The target is the chaperone modulator CbpM from Micromonosporaceae, or possibly one domain of it. A nanobody binder is modelled against a site where helices, short loops and strands meet.

Target sequence: MPYTLVRSAKTARLSLDAFAADADVHPELLRRLVNLGLIDPYVDSAGQFWFSPTQLSTLARARRLHDGLGLNYAAVGIVLDLLARIDELEAAVRSGRRPARRSPPWT

Starting nanobody: EVQLVESGGGLVQAGGSLRLFCAASGFTFSFYLMAWLRQAPGKRREWVALINFRGRATYADSVKDRFTISRDNAKNTVSLQMNSLKPEDTAIYFCARGEDSGLDLWGQGTQVTVSS

Structure prediction before any mutation:
Amino acid sequence: MPYTLVRSAKTARLSLDAFAADADVHPELLRRLVNLGLIDPYVDSAGQFWFSPTQLSTLARARRLHDGLGLNYAAVGIVLDLLARIDELEAAVRSGRRPARRSPPWT
Amino acid sequence: EVQLVESGGGLVQAGGSLRLFCAASGFTFSFYLMAWLRQAPGKRREWVALINFRGRATYADSVKDRFTISRDNAKNTVSLQMNSLKPEDTAIYFCARGEDSGLDLWGQGTQVTVSS
Repeated sequence: MPYTLVRSAKTARLSLDAFAADADVHPELLRRLVNLGLIDPYVDSAGQFWFSPTQLSTLARARRLHDGLGLNYAAVGIVLDLLARIDELEAAVRSGRRPARRSPPWT
Repeated sequence: EVQLVESGGGLVQAGGSLRLFCAASGFTFSFYLMAWLRQAPGKRREWVALINFRGRATYADSVKDRFTISRDNAKNTVSLQMNSLKPEDTAIYFCARGEDSGLDLWGQGTQVTVSS
């Protein structure tokens, strides 16, 4: 049975061991990454953790930062949060491309 | 010794708001992901929200945009702000701590009742 918790996103749910196998990482590393907040599990009614295949890219990005910049994984988490925040702010700027006509000089 | 204690439950009318708190003791709270789950009468327990140690939150679709999980590592608490409450939100709400591959510590729960 592939699902123990139904969500509207219709994503396949992978156990921790299956997700680690798909990512080609040891399950102990994945457990540590969850504990460090680098990847967030889905939780079923019994409290068991599950993962979506779409989270493989998140894990790959974390490993590239760790390996490429020499950051410990706790620091990687902070960097990923900052990058996500930058993406959000840039998207907001792009959607509001009309220049602020002018500062409020008369207010 | 190691425990989670929920509070803030009660009776509220539909459309109202309520804030739940979960106090943690006996462990280094700031290192753990925390979650809220709920169980309505005659239903299976369901996950509501999760917050990792860095403060990033995820939510079940049924509560997204109405509920907000937050944590205060200085006070060893996690909270759940529940807005636009519906009778379907009536349940016992449980706080839980995440470890390794699942939730390993649970509170006793606090009752939330939403009347129409």

Numbering is sequential along each chain, with no antibody scheme. At the start, the binder's CDR2 sits against the target's Gly37 loop and the acidic Asp40 and Asp81. CDR3 reaches target Arg31 and Asn35 on a helix, and Val43, Gly47 and Phe49 on the strands. All structures and outcomes here are computed, so "stronger" and "weaker" describe predicted interfaces that no experiment has tested. Each mutant is made from, and compared with, the best design so far, called the incumbent.

## Mutant 1: position 99

The CDR3 swap p.Glu99Trp makes the modelled interaction much stronger, and this mutant becomes the incumbent. Glutamate only grazes target Asn35 and Phe49, whereas tryptophan rests against Asn35. The broad ring probably supplies packing that the charged side chain cannot.

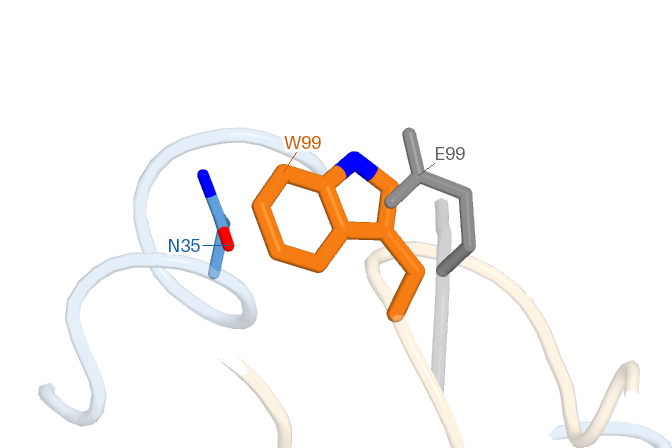
Binder p.Glu99Trp beside target Asn35, with the old side chain gray, the new one orange and the target blue. These views use one predicted model apiece and draw its polar contacts as dashes; only those that persist from model to model count as bonds in the text.

## Mutant 2: position 33

With p.Leu33Ile in CDR1, the modelled interaction is essentially unchanged, so leucine stays. Both isomers lie against target Phe49, which seems indifferent to where the side chain branches.

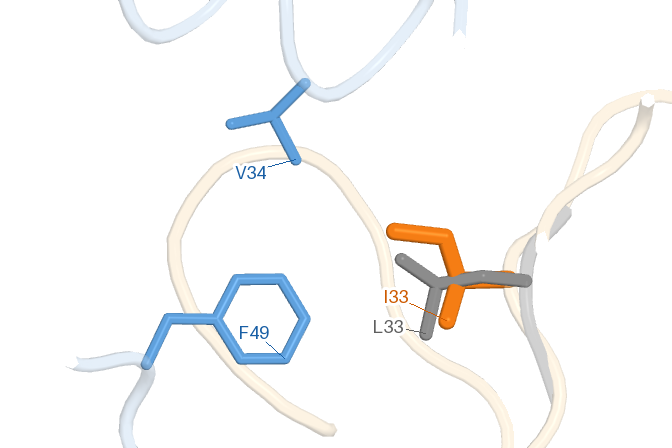
Binder p.Leu33Ile with target Val34 and Phe49.

## Mutant 3: position 52

After p.Asn52Ser in CDR2, the modelled interaction gets much weaker. Asparagine hydrogen-bonds to target Asp40 and the Gly37 backbone, while serine hardly reaches the target, and neighbouring contacts rearrange. Serine is probably too short to span the two partners. The swap is dropped.

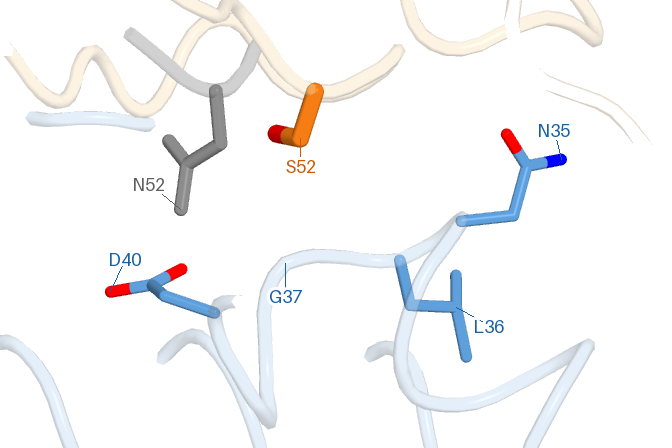
Binder p.Asn52Ser with target Asn35, Leu36, Gly37 and Asp40.

## Mutant 4: position 54

The CDR2 swap p.Arg54Asn greatly weakens the modelled interaction and is discarded. Arginine lies across target Gly37 and Gly77, hydrogen-bonds to the Gly77 backbone and forms a salt bridge with Asp81. The mutant cannot be placed reliably, plausibly because asparagine has neither that reach nor that charge.

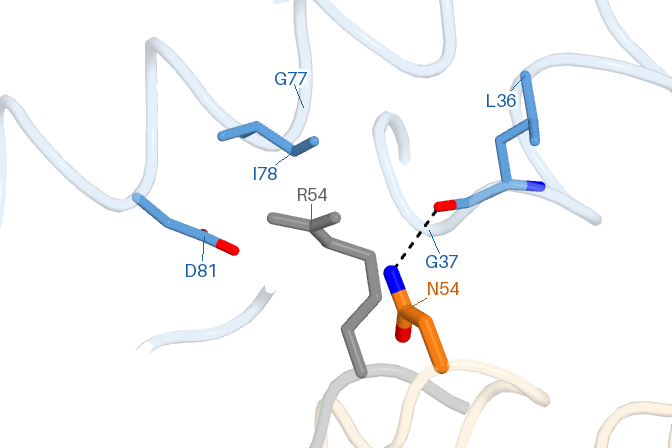
Binder p.Arg54Asn with target Gly37, Gly77 and Asp81.

## Mutant 5: position 58

A far weaker modelled interaction follows p.Thr58Phe in CDR2, and the incumbent stands. Threonine just brushes target Asp40 and Pro41. An aromatic ring may not fit there, but the mutant has no dependable pose to confirm this.

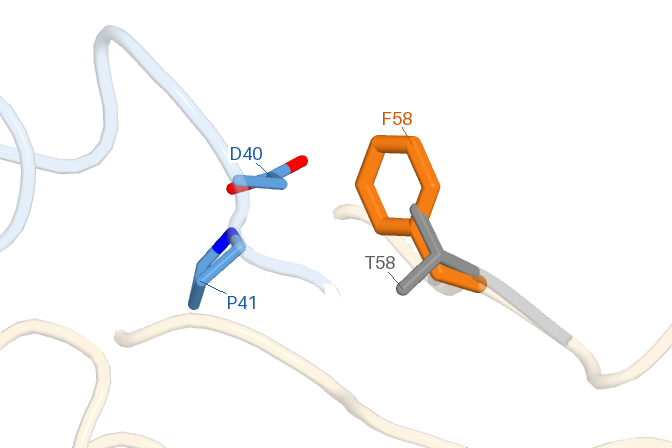
Binder p.Thr58Phe, laid onto the earlier design's pose, with target Asp40 and Pro41.

## Mutant 6: positions 56 and 103

Combining p.Arg56Asn in CDR2 with p.Leu103Asp in CDR3 leaves the modelled interaction much weaker, and neither is kept. Arginine pairs with target Asp40 and hydrogen-bonds to the Gly37 backbone. Leucine covers target Val43, Gly47 and Phe49, with a backbone hydrogen bond to Gly47. The mutant's placement is uncertain, and losing either the positive charge or the hydrophobic cover could be responsible.

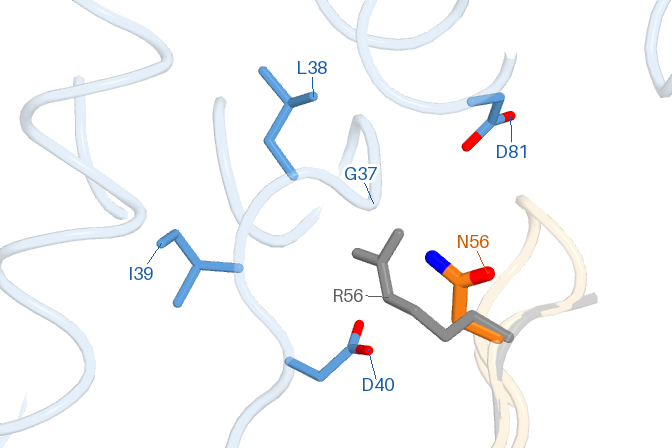
Binder p.Arg56Asn, laid onto the earlier design's pose, with target Gly37, Asp40 and Asp81.

## Mutant 7: positions 50 and 53

Together, the CDR2 swaps p.Leu50Met and p.Phe53Ile strengthen the modelled interaction, and both enter the incumbent. Methionine keeps leucine's contact with target Pro41. Where phenylalanine meets target Leu36 and Gly37, isoleucine meets Asn35 and Leu36 and adds a backbone-to-backbone hydrogen bond with Asn35. Binder Asn52 and Arg54 also settle against target Leu36, although Asn52 loses its hydrogen bonds. The loop may sit more snugly, but neither swap can be credited alone.

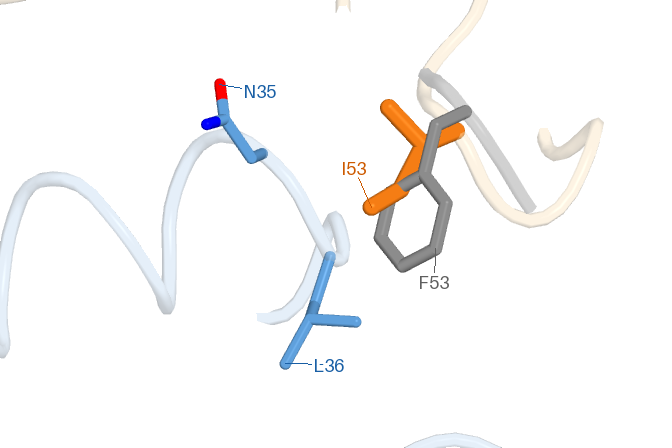
Binder p.Phe53Ile with target Asn35 and Leu36, the old binder laid onto the new pose.

## Mutant 8: positions 33 and 98

When p.Leu33Ile is paired with p.Gly98Leu in CDR3, the modelled interaction weakens sharply, so both are dropped. The original residues scarcely meet the target. Isoleucine now touches target Val34 and leucine touches Val43 and Phe49, but the pose shifts and binder Ile53 loses its backbone bond. Since p.Leu33Ile alone is neutral on an earlier incumbent, bulk at position 98 is the likelier cause.

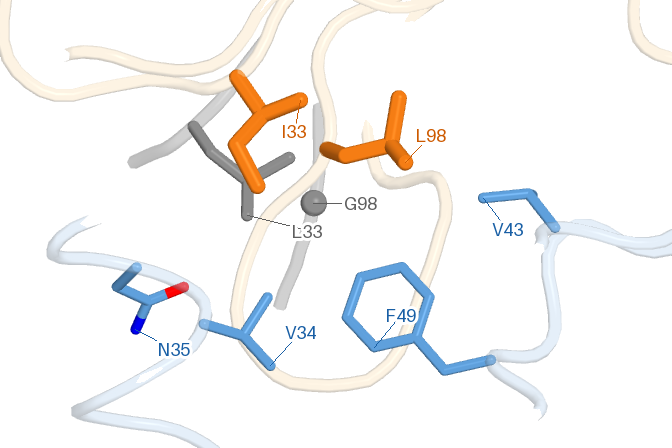
Binder p.Leu33Ile and p.Gly98Leu with target Val34, Asn35, Val43 and Phe49.

## Mutant 9: position 101

The CDR3 swap p.Ser101Glu gives a much weaker modelled interaction, and serine stays. Both residues touch target Leu16 and bond to the Phe49 backbone. Glutamate gains a salt bridge with target Arg31 but also approaches Asp17, where repulsion between like charges may outweigh that gain.

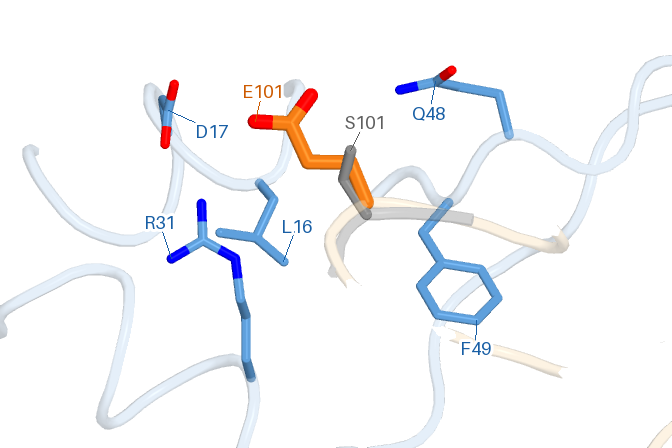
Binder p.Ser101Glu with target Leu16, Asp17, Arg31 and Phe49.

## Mutant 10: positions 33 and 101

With p.Leu33Arg and p.Ser101Leu, the modelled interaction gets weaker, and the incumbent holds. Arginine turns a marginal contact into hydrogen bonds to the target's Val34 and Ile39 backbone, a salt bridge with Asp40, and packing against Pro41 and Phe49. Binder Leu101 keeps serine's contacts, while Ile53 loses its hold on target Asn35. Given so many gains, the contacts do not readily explain the result.

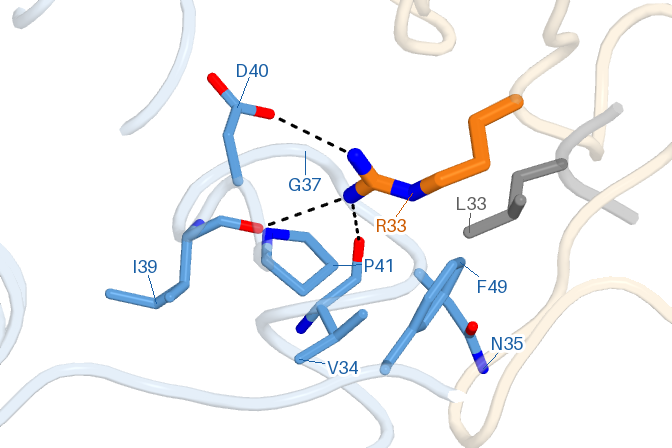
Binder p.Leu33Arg with target Val34, Ile39, Asp40, Pro41 and Phe49.

## Mutant 11: positions 52 and 53

The pair p.Asn52Gln and p.Ile53Val makes the modelled interaction far weaker and is set aside. Glutamine keeps contact with target Gly37 but loses Leu36. Valine retains the backbone bond to target Asn35, without isoleucine's packing against Asn35 and Leu36. Thinner cover of this helix end may be the cost, through either swap or both.

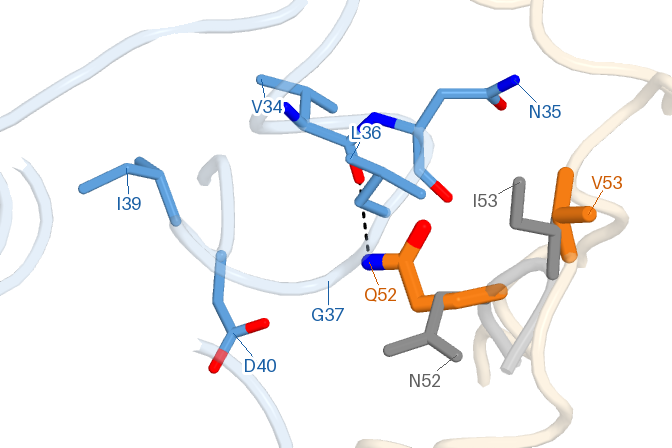
Binder p.Asn52Gln and p.Ile53Val with target Asn35, Leu36 and Gly37.

## Mutant 12: position 33

Under p.Leu33Phe, the modelled interaction becomes much weaker, so leucine remains. It only skims target Val34, Asn35 and Phe49, yet the mutant finds no convincing pose. A rigid ring may be harder to accommodate here than an aliphatic or flexible chain.

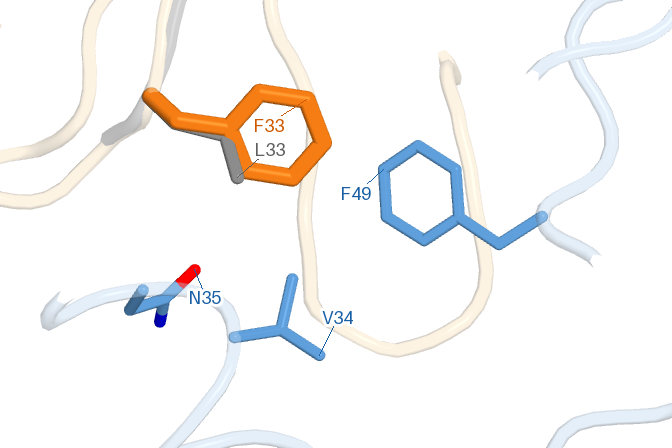
Binder p.Leu33Phe, laid onto the earlier design's pose, with target Val34, Asn35 and Phe49.

## Mutant 13: position 100

The CDR3 swap p.Asp100Gly yields a stronger modelled interaction and a new incumbent. Aspartate's packing and salt bridge with target Arg31 give way to a hydrogen bond from the glycine backbone to target Asn35. Binder Asn52 regains its bonds to target Gly37 and Asp40, while Ile53 loses its backbone bond. Glycine's flexibility may let the loops seat more comfortably.

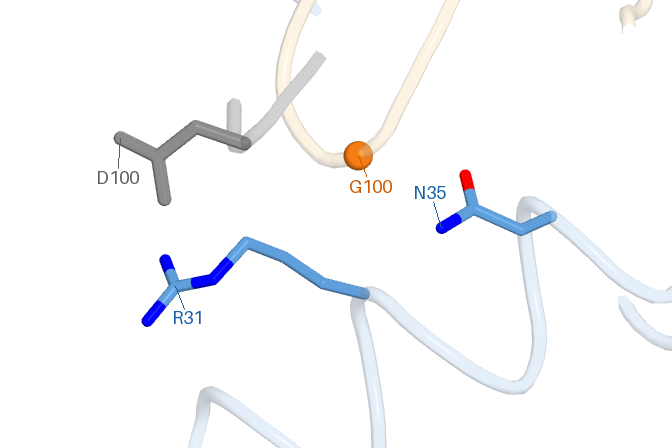
Binder p.Asp100Gly with target Arg31 and Asn35.

## Mutant 14: positions 54 and 101

Introducing p.Arg54Gln with p.Ser101Ile weakens the modelled interaction greatly, and neither carries forward. Glutamine touches target Leu36 in place of arginine's contacts with Gly37, Gly77 and Asp81. Isoleucine preserves the backbone bond to target Phe49. Binder Asn52 loses its hydrogen bonds, and Arg56 switches from target Asp40 to Asp81. Losing Arg54 is a likely cause, given mutant 4, though isoleucine may contribute.

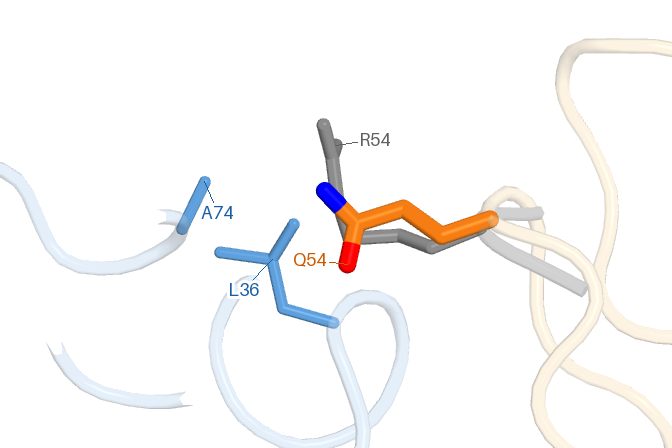
Binder p.Arg54Gln with target Leu36 and Ala74, the old binder laid onto the new pose.

## Mutant 15: position 98

With p.Gly98Glu, the modelled interaction is far weaker, and glycine is retained. It lies at the edge of contact with target Phe49, and the mutant has no trustworthy placement. Along with mutant 8, this suggests little room for a large side chain.

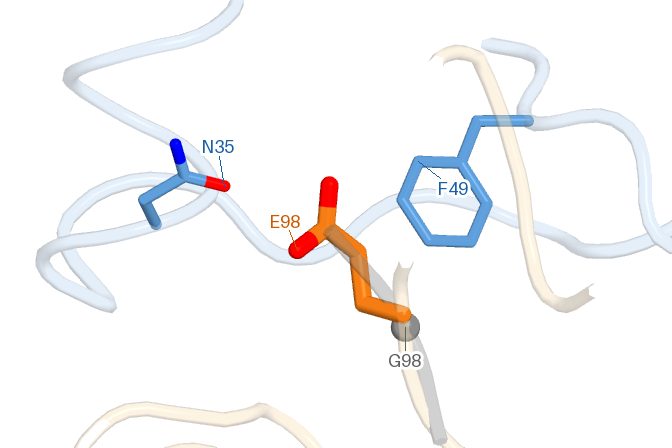
Binder p.Gly98Glu, laid onto the earlier design's pose, with target Asn35 and Phe49.

## Mutant 16: positions 102 and 103

The CDR3 swaps p.Gly102Ile and p.Leu103Val produce a much weaker modelled interaction and are rejected. Glycine lightly borders target Gly47, Gln48 and Phe49, while leucine covers Val43, Gly47 and Phe49. Neither replacement holds a steady contact, and the backbone bonds to target Gly47 and Phe49 disappear. Two beta-branched residues may distort the loop, though their effects cannot be separated.

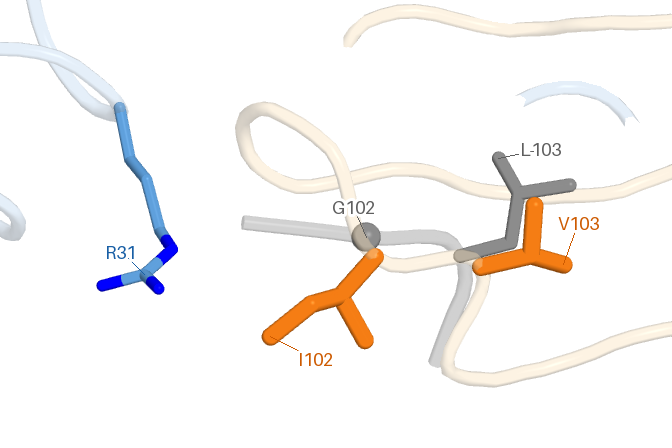
Binder p.Gly102Ile and p.Leu103Val with target Arg31, the old binder laid onto the new pose.

## The resulting design

The overall best is mutant 13, carrying p.Leu50Met, p.Phe53Ile, p.Glu99Trp and p.Asp100Gly. Its modelled interaction is much stronger than the starting design's, and its interface is predicted with confidence.

Final nanobody: EVQLVESGGGLVQAGGSLRLFCAASGFTFSFYLMAWLRQAPGKRREWVAMINIRGRATYADSVKDRFTISRDNAKNTVSLQMNSLKPEDTAIYFCARGWGSGLDLWGQGTQVTVSS

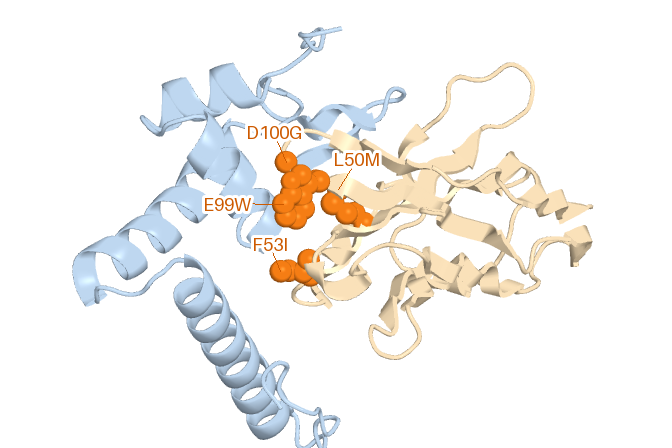
The final complex, with the target pale blue, the binder pale orange and side chains that differ from the start as orange spheres.

## What this target wants

In CDR2, the predictions favor a long, positive Arg54 reaching target Asp81, and the amide of Asn52 linking target Gly37 and Asp40. Binder Arg56 also pairs with target Asp40, and the hydrophobic Met50 and Ile53 cover target Pro41 and Leu36, though these three binder positions are tested only in paired swaps.

In CDR3, they favor aromatic Trp99 against target Asn35, flanked by glycines at 98 and 100. The binder's small Ser101 and hydrophobic Leu103 make backbone bonds to the target's strand, with leucine also covering Val43 and Phe49. In CDR1, leucine or isoleucine suits position 33.

The predictions disfavor phenylalanine at binder positions 33 and 58, bulk at 98, negative charge at 101, shortening 52 or 54, and beta-branching at 102 and 103 together. An extra contact or salt bridge does not by itself ensure stronger predicted binding, and keeping both loops well seated appears to matter more.